# Mutating a minibinder against a Dictyobacter thioesterase domain-containing protein

Target, a thioesterase domain-containing protein from Dictyobacter: MRIQSEDNLYFIQLTLQEVNMLYYPGVCVQIEASAHGFSASMHSVWWSIDDMHVFLTDLVRLEQQRAGTAVLVSMSPSEAILSFQSVDRVGHMIAKIDLTRSVLLSTAAQCIDHHLSVAFDIDVSLLPKLVRSFEQLIPKDEDEQQAVCT

Starting minibinder: MKSEREIELIILKVLKKKAEKEELSPEKIMEIAKEVYREYDPEASEEKVLRMAKGAYYKFRDAKKDGFIELPD

A model of the two together, with the target as the first chain:
Amino acid sequence: MRIQSEDNLYFIQLTLQEVNMLYYPGVCVQIEASAHGFSASMHSVWWSIDDMHVFLTDLVRLEQQRAGTAVLVSMSPSEAILSFQSVDRVGHMIAKIDLTRSVLLSTAAQCIDHHLSVAFDIDVSLLPKLVRSFEQLIPKDEDEQQAVCT
Amino acid sequence: MKSEREIELIILKVLKKKAEKEELSPEKIMEIAKEVYREYDPEASEEKVLRMAKGAYYKFRDAKKDGFIELPD
């Protein structure tokens, strides 16, 4: 799924990579984000099924009330933070992704962060499509059980 | 006190080292991740320890696919 600014200069793109319903139920996505020629790609970002349900509930509320915030945080803390927030009651909203990859430098015993933040305006009219797209990422237990012999 | 990100990297280092000696089941990975996290954040709730361990589990599992997570010796 792709979330894009009106001028096509900014985007957030999510691509389904894997679903795991057995141990620590979650969904793995690739995240691609771009802002004014700065870009990042994270190949494997895991979201818990429980967090996706909460996020979807908040996204539906955001669509209906034009108020509040919906936030989805990766299982690995601070690795990926996706958010949508209302900025007024007329339907202006901000889509945002914060991506961080942390490494430990052996020579300095120091944690170094590589970070990209992409934020842009979206209209509330995009939220129904986003709700449907995120609903499709969340597998139903019956469908997943039929696909996996456990 | 170490940050959550630093502790996650330490967990991954411990898991990498143990995986060189034996094959680790998902349950064993979670046990090790929780144990290491509690060592560095002894006041954390069980819910927080579990959440942090799930993140480390998936990151460790996927590290072989990405082939690039190196931890200091």

None of these binders has been made or assayed, so every structure and outcome is a prediction.

## R5->E/K59->Y

Binder R5, in helix 1, hydrogen-bonds to target S102 and forms a salt bridge with D113. Binder K59, in helix 3, pairs with target E79. Mutating both is predicted to be damaging. E5 finds target S78, but Y59 only grazes the surface. The lost salt bridges probably matter, though their shares cannot be separated. The starting design remains the template, the best design so far and the basis for each new candidate.

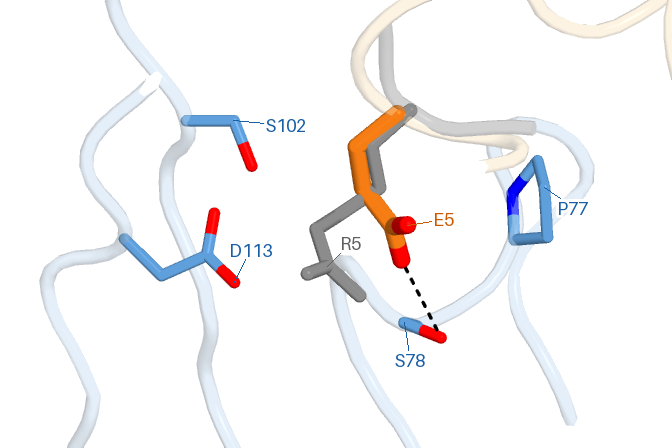
R5->E near target S78, S102 and D113, with the old side chain gray, the new one orange and target residues blue. Here and below, any dashes link polar atoms that lie close in one sampled model; only those that persist from model to model count as bonds in the text.

## Y58->W

In helix 3, binder Y58 lies against target W46 and M75 and hydrogen-bonds to N20 and the backbone of Y23 and Y24. Tryptophan is predicted to be tolerated, with no real change, and is not adopted. It contacts target N20, Y24 and W46 and keeps the Y24 backbone bond, so the tyrosine hydroxyl seems dispensable.

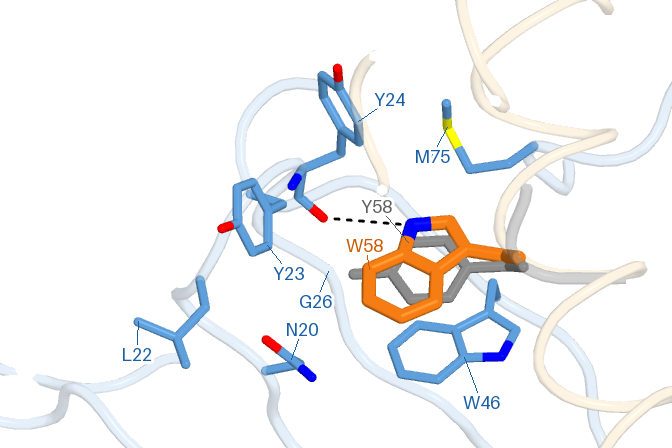
Y58->W among target N20, Y23, Y24, W46 and M75.

## G55->L

Binder G55, in helix 3, just brushes target M75 and S76. Leucine here is predicted to be severely damaging. It presses against both residues, the binder shifts, and helix 1 loses contacts with target S102, V103 and C111. Having no side chain probably lets glycine bring the helix close.

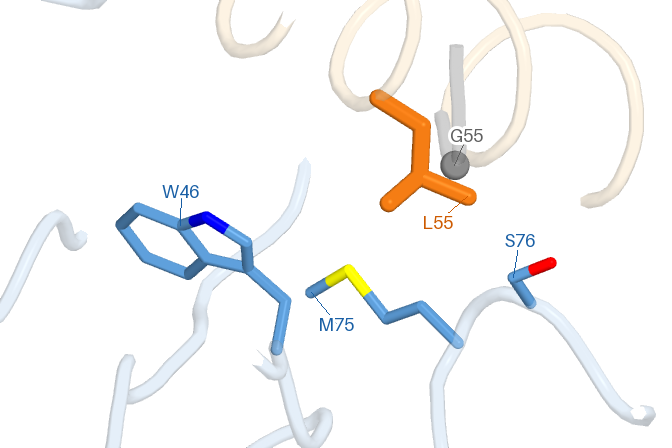
G55->L beside target W46, M75 and S76.

## R5->N/R51->W

Binder R5 engages target S102 and D113, while R51 in helix 3 only skims target M75. This candidate's mutations are predicted to be damaging. N5 hydrogen-bonds to target S78 and S102, and W51 rests on M75 and P77. These contacts may not repay the lost salt bridge, but either mutation could be responsible.

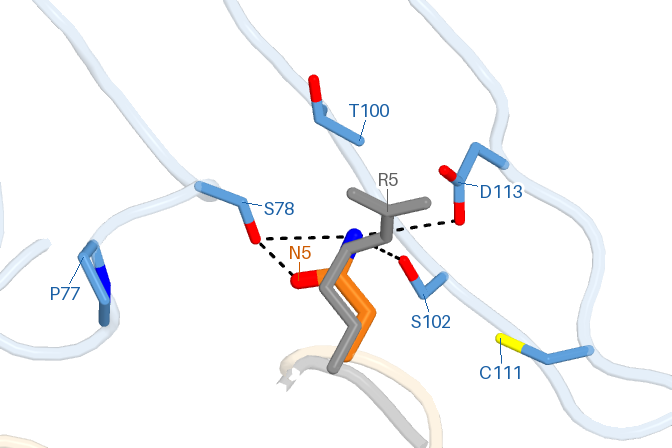
R5->N near target S78, S102 and D113.

## Y58->H

Binder Y58, bonded to target N20 and the Y23 and Y24 backbone, now becomes histidine. The mutation is predicted to be advantageous, and this candidate becomes the template. H58 nestles among target N20, Y24, W46 and M75 and retains the Y24 backbone bond. Tyrosine and tryptophan fare alike, so a smaller polar ring may simply fit better.

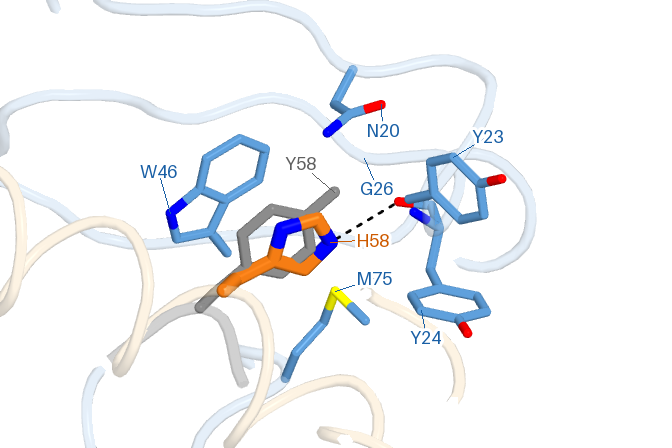
Y58->H among target N20, Y24, W46 and M75.

## L50->E

Binder L50, in helix 3, has no lasting contact with the target. Glutamate is predicted to be tolerated, making no clear difference, and the template stays. E50 also sits clear of the target, which probably explains the indifference.

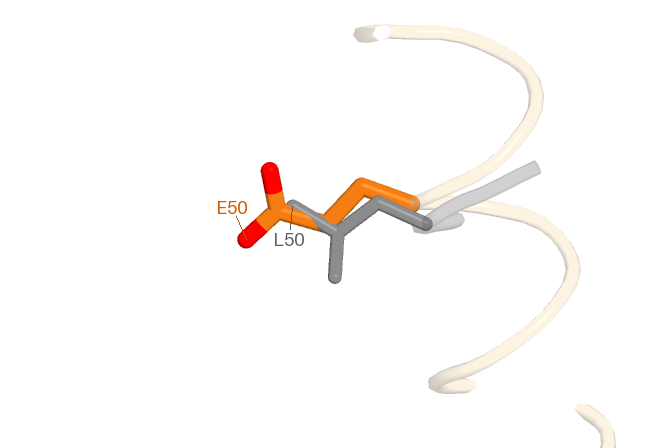
L50->E, with no target residue close enough to draw.

## D62->H

Binder D62, in helix 3, hydrogen-bonds to target S44 and W46 but lies near the like-charged E18. Replacing it with histidine is predicted to be damaging. H62 bonds to target E18 and leans on W46, but gives up the hydrogen bonds to S44 and W46. Those may be worth more than relief from the repulsion.

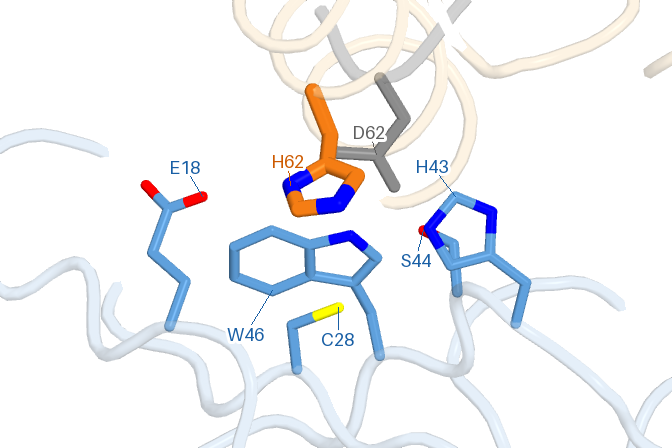
D62->H near target E18, S44 and W46.

## K13->L/L50->E

Binder K13, in helix 1, lightly touches target L104, and L50 has no steady partner. Together the mutations are predicted to be advantageous, and both enter the template. L13 only grazes target A108, but the binder's tail gains contacts with target L104, through a backbone hydrogen bond from E70 and packing by L71. Since L50->E alone changes little, K13->L is the likelier cause, perhaps by helping the tail settle.

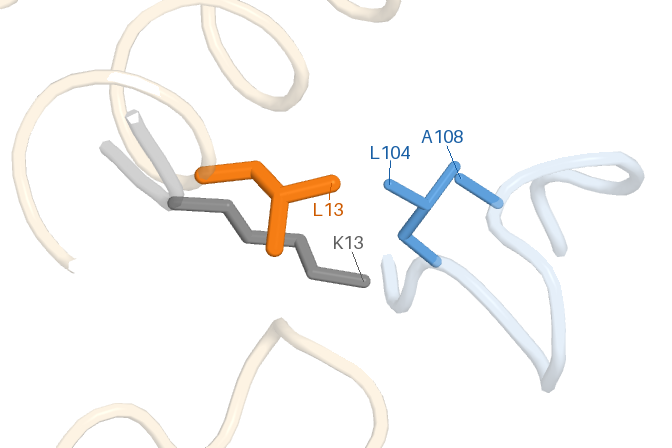
K13->L near target L104 and A108.

## E8->F/K54->M

Binder E8, in helix 1, hydrogen-bonds to target S76, and K54, in helix 3, lies along target Y24. The prediction for this pair is strongly damaging. F8 covers target S76 and P77 without the hydrogen bond, and M54 contacts Y24 and M75. Binder E27 also loses its bond to target Y23. Greasy contacts seem a poor exchange for polar ones, although this candidate cannot show at which position.

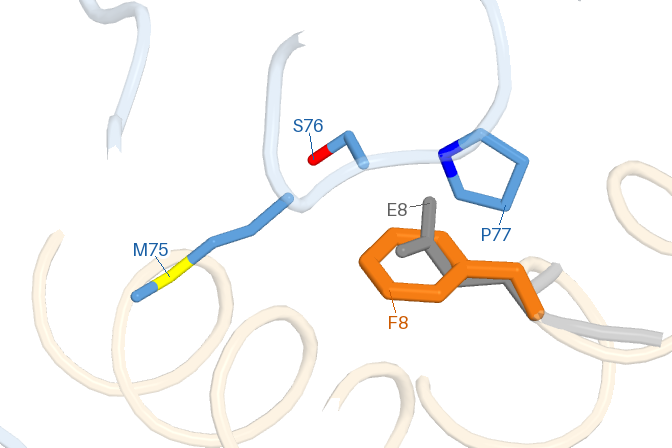
E8->F beside target M75, S76 and P77.

## M30->K/R51->S

Binder M30, in helix 2, rests on target Y24, and in this template binder R51 forms a salt bridge with target D51. The combination is predicted to be damaging. K30 still reaches target Y23 and Y24, but S51 merely brushes M75. The missing salt bridge or a charge replacing methionine could each explain the result.

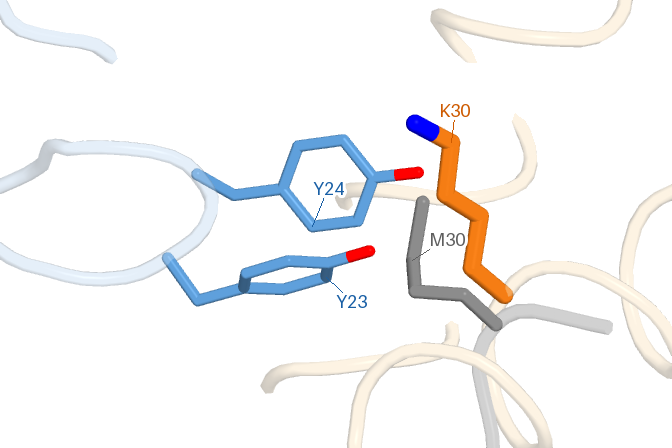
M30->K beside target Y23 and Y24.

## K54->M

Binder K54, which lies against target Y24, is now mutated alone. Even by itself, methionine is predicted to be highly damaging. It still contacts target Y24, yet binder E27 loses its bond to Y23, and the tail loses contacts with L104 and L105. The lysine's charge may help position the binder, though its direct contact does not explain so large an effect.

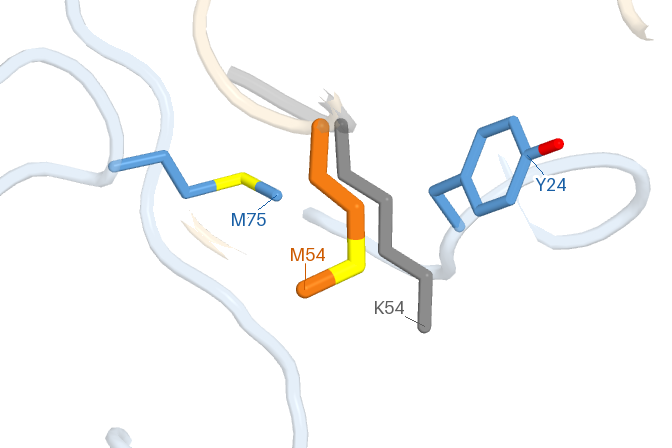
K54->M beside target Y24 and M75.

## R5->P/K54->M

In this template, binder R5 pairs with target E79 and bonds to S102, while K54 contacts target Y24. A strongly damaging effect is predicted. M54 stays on target Y24, and P5 hardly reaches P77 and S102. Proline lacks arginine's charge and can disturb a helix, but K54->M alone could account for the outcome.

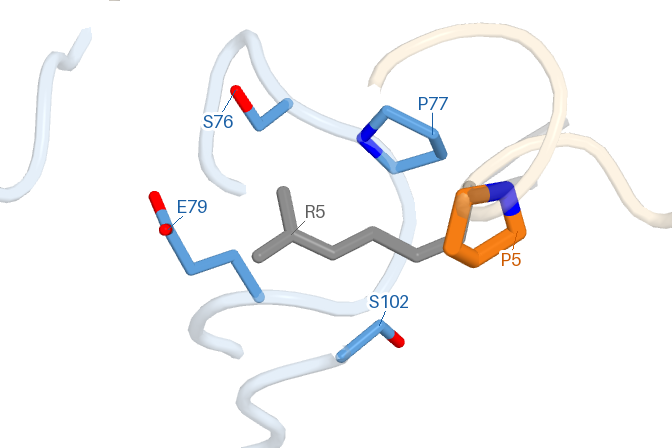
R5->P near target P77, E79 and S102.

## E27->I/D62->E

Binder E27, in helix 2, hydrogen-bonds to target Y23, and D62 to target S44 and W46. This candidate is predicted to be severely damaging to binding. I27 cannot hydrogen-bond through its side chain and only skims target Y24, while E62 preserves the aspartate's bonds. That casts suspicion on E27->I, though the longer acid may also fit poorly.

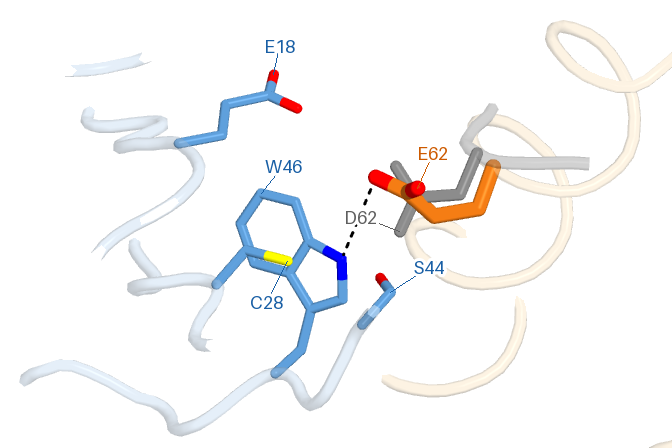
D62->E near target E18, S44 and W46.

## E4->D/K54->M

Binder E4, in helix 1, sits against target P77, and K54 against target Y24. Changing the two is predicted to be very damaging. Both new residues keep those partners, but the bond from binder E27 to target Y23 disappears. The outcome resembles K54->M alone and says little about E4->D.

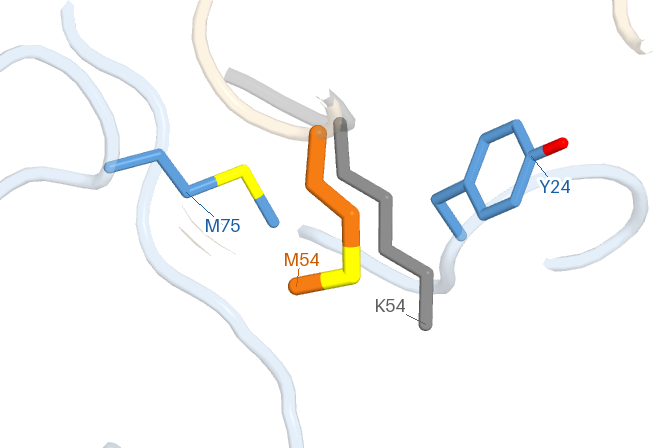
K54->M, paired in this candidate with E4->D, beside target Y24 and M75.

## E6->L/E27->D

Binder E6, in helix 1, contacts target C111, and E27 bonds to target Y23. These mutations are predicted to be damaging. L6 only grazes target L104, A109 and C111, and D27 loses the Y23 bond. Aspartate keeps the charge but may lack the reach, although neither mutation is isolated.

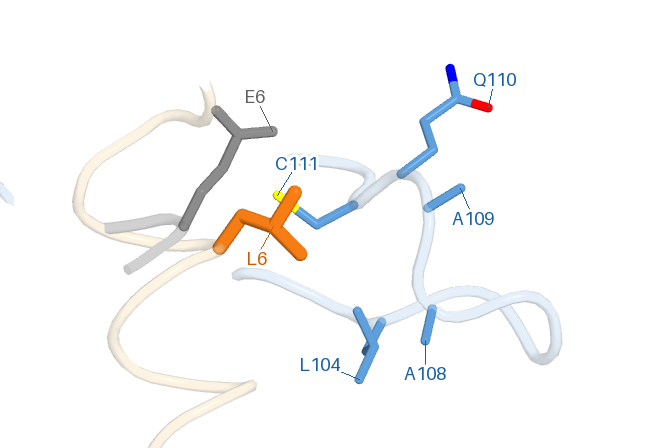
E6->L near target L104, A109 and C111.

## G55->I/R61->K

Both binder positions lie in helix 3, where G55 brushes target M75 and S76 and R61 now only skims target E18 and N20. The pair is predicted to be severely damaging. The binder's placement becomes too uncertain to read contacts from. Crowding by isoleucine would agree with the leucine result, but R61->K may contribute.

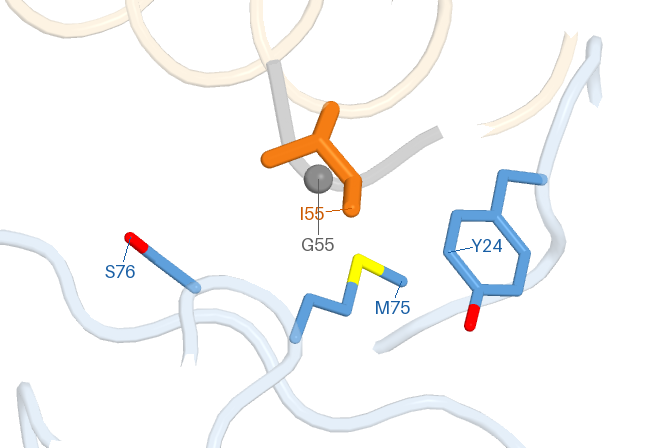
G55->I near target Y24, M75 and S76.

## K54->F

This candidate replaces binder K54, the neighbor of target Y24, with an aromatic ring. Phenylalanine is predicted to be strongly damaging. It spreads over target Y23, Y24, P25 and M75, while binder H58 loses contact with Y24 and M75. Bulk may displace the histidine, but the slimmer methionine also fares badly, suggesting that lysine's charged tip matters.

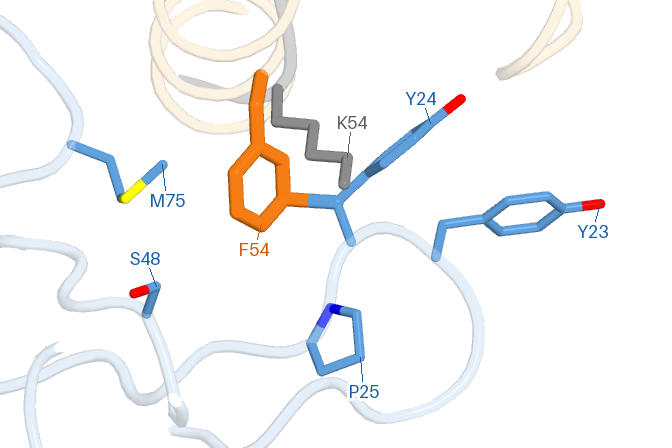
K54->F among target Y23, Y24, P25 and M75.

## P26->A/H58->Y

Binder P26, in helix 2, rests on target Y23, and H58 sits among target N20, Y24, W46 and M75. For this pair, the predicted effect is highly damaging. A26 still contacts target Y23, and Y58 recovers its original hydrogen bonds, while binder Y57 loses Y23. The result agrees with the earlier preference for histidine, though removing proline may add to the cost.

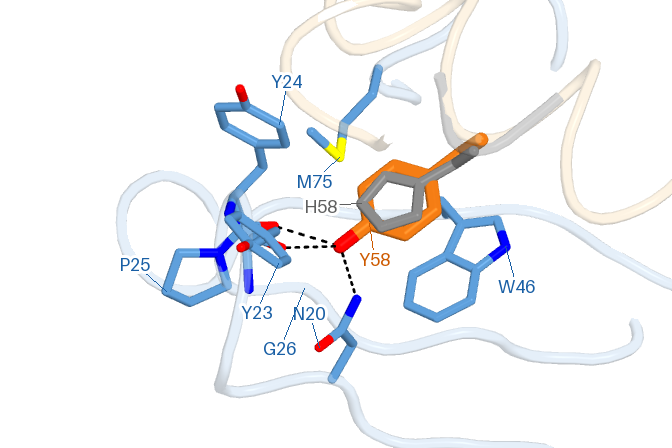
H58->Y among target N20, Y23, Y24, W46 and M75.

## E4->T/Y57->S

Binder E4 contacts target P77, and Y57, in helix 3, lies against target Y23 and Y24. Mutating them together is predicted to be very damaging. T4 keeps its contact, but S57 reaches only target Y24, and binder E27 loses its bond to Y23. The missing aromatic ring is a plausible cause, though it is not isolated.

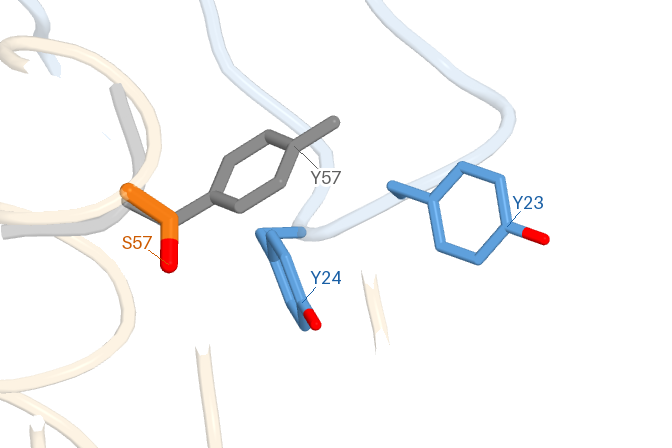
Y57->S beside target Y23 and Y24.

## The best design

The best design carries K13->L/L50->E/Y58->H. It is predicted to be strongly advantageous relative to the start, and its interface is modelled with confidence.

Its sequence: MKSEREIELIILLVLKKKAEKEELSPEKIMEIAKEVYREYDPEASEEKVERMAKGAYHKFRDAKKDGFIELPD

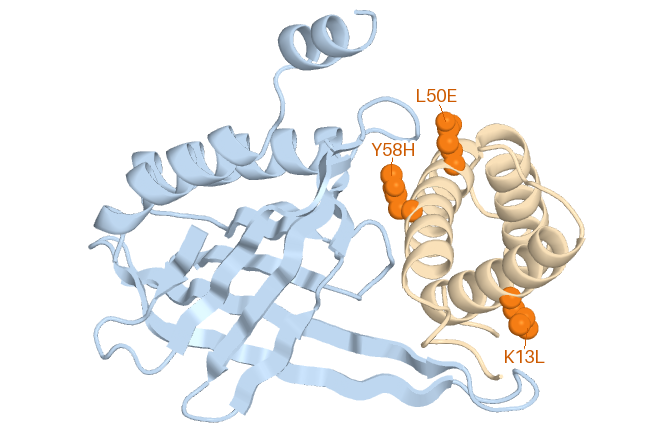
The whole complex, with the target pale blue, the binder pale orange and side chains that differ from the start as orange spheres.

## What this target wants from a binder

The clearest predicted preferences lie in the binder's helix 3. They favor a compact polar ring, histidine, at 58, among target N20, Y24, W46 and M75. They also favor lysine at 54 beside target Y24, glycine at 55 facing M75 and S76, and aspartate at 62 bonding to S44 and W46.

Paired mutations give weaker evidence for keeping binder P26, M30 and Y57 against the target's Y23 and Y24, with E27 long and polar enough to bond to Y23. They similarly support positive charges on binder R5 and K59 near target E79, and on binder R51 opposite target D51. Leucine at binder position 13 appears to help, perhaps by seating the tail on target L104, while position 50 accepts leucine or glutamate.

The predictions argue against bulk at binder position 55, hydrophobic replacements at 54, and trading polar partners for extra packing. A mutation that touches more of this target can still weaken predicted binding, often while contacts elsewhere slip away.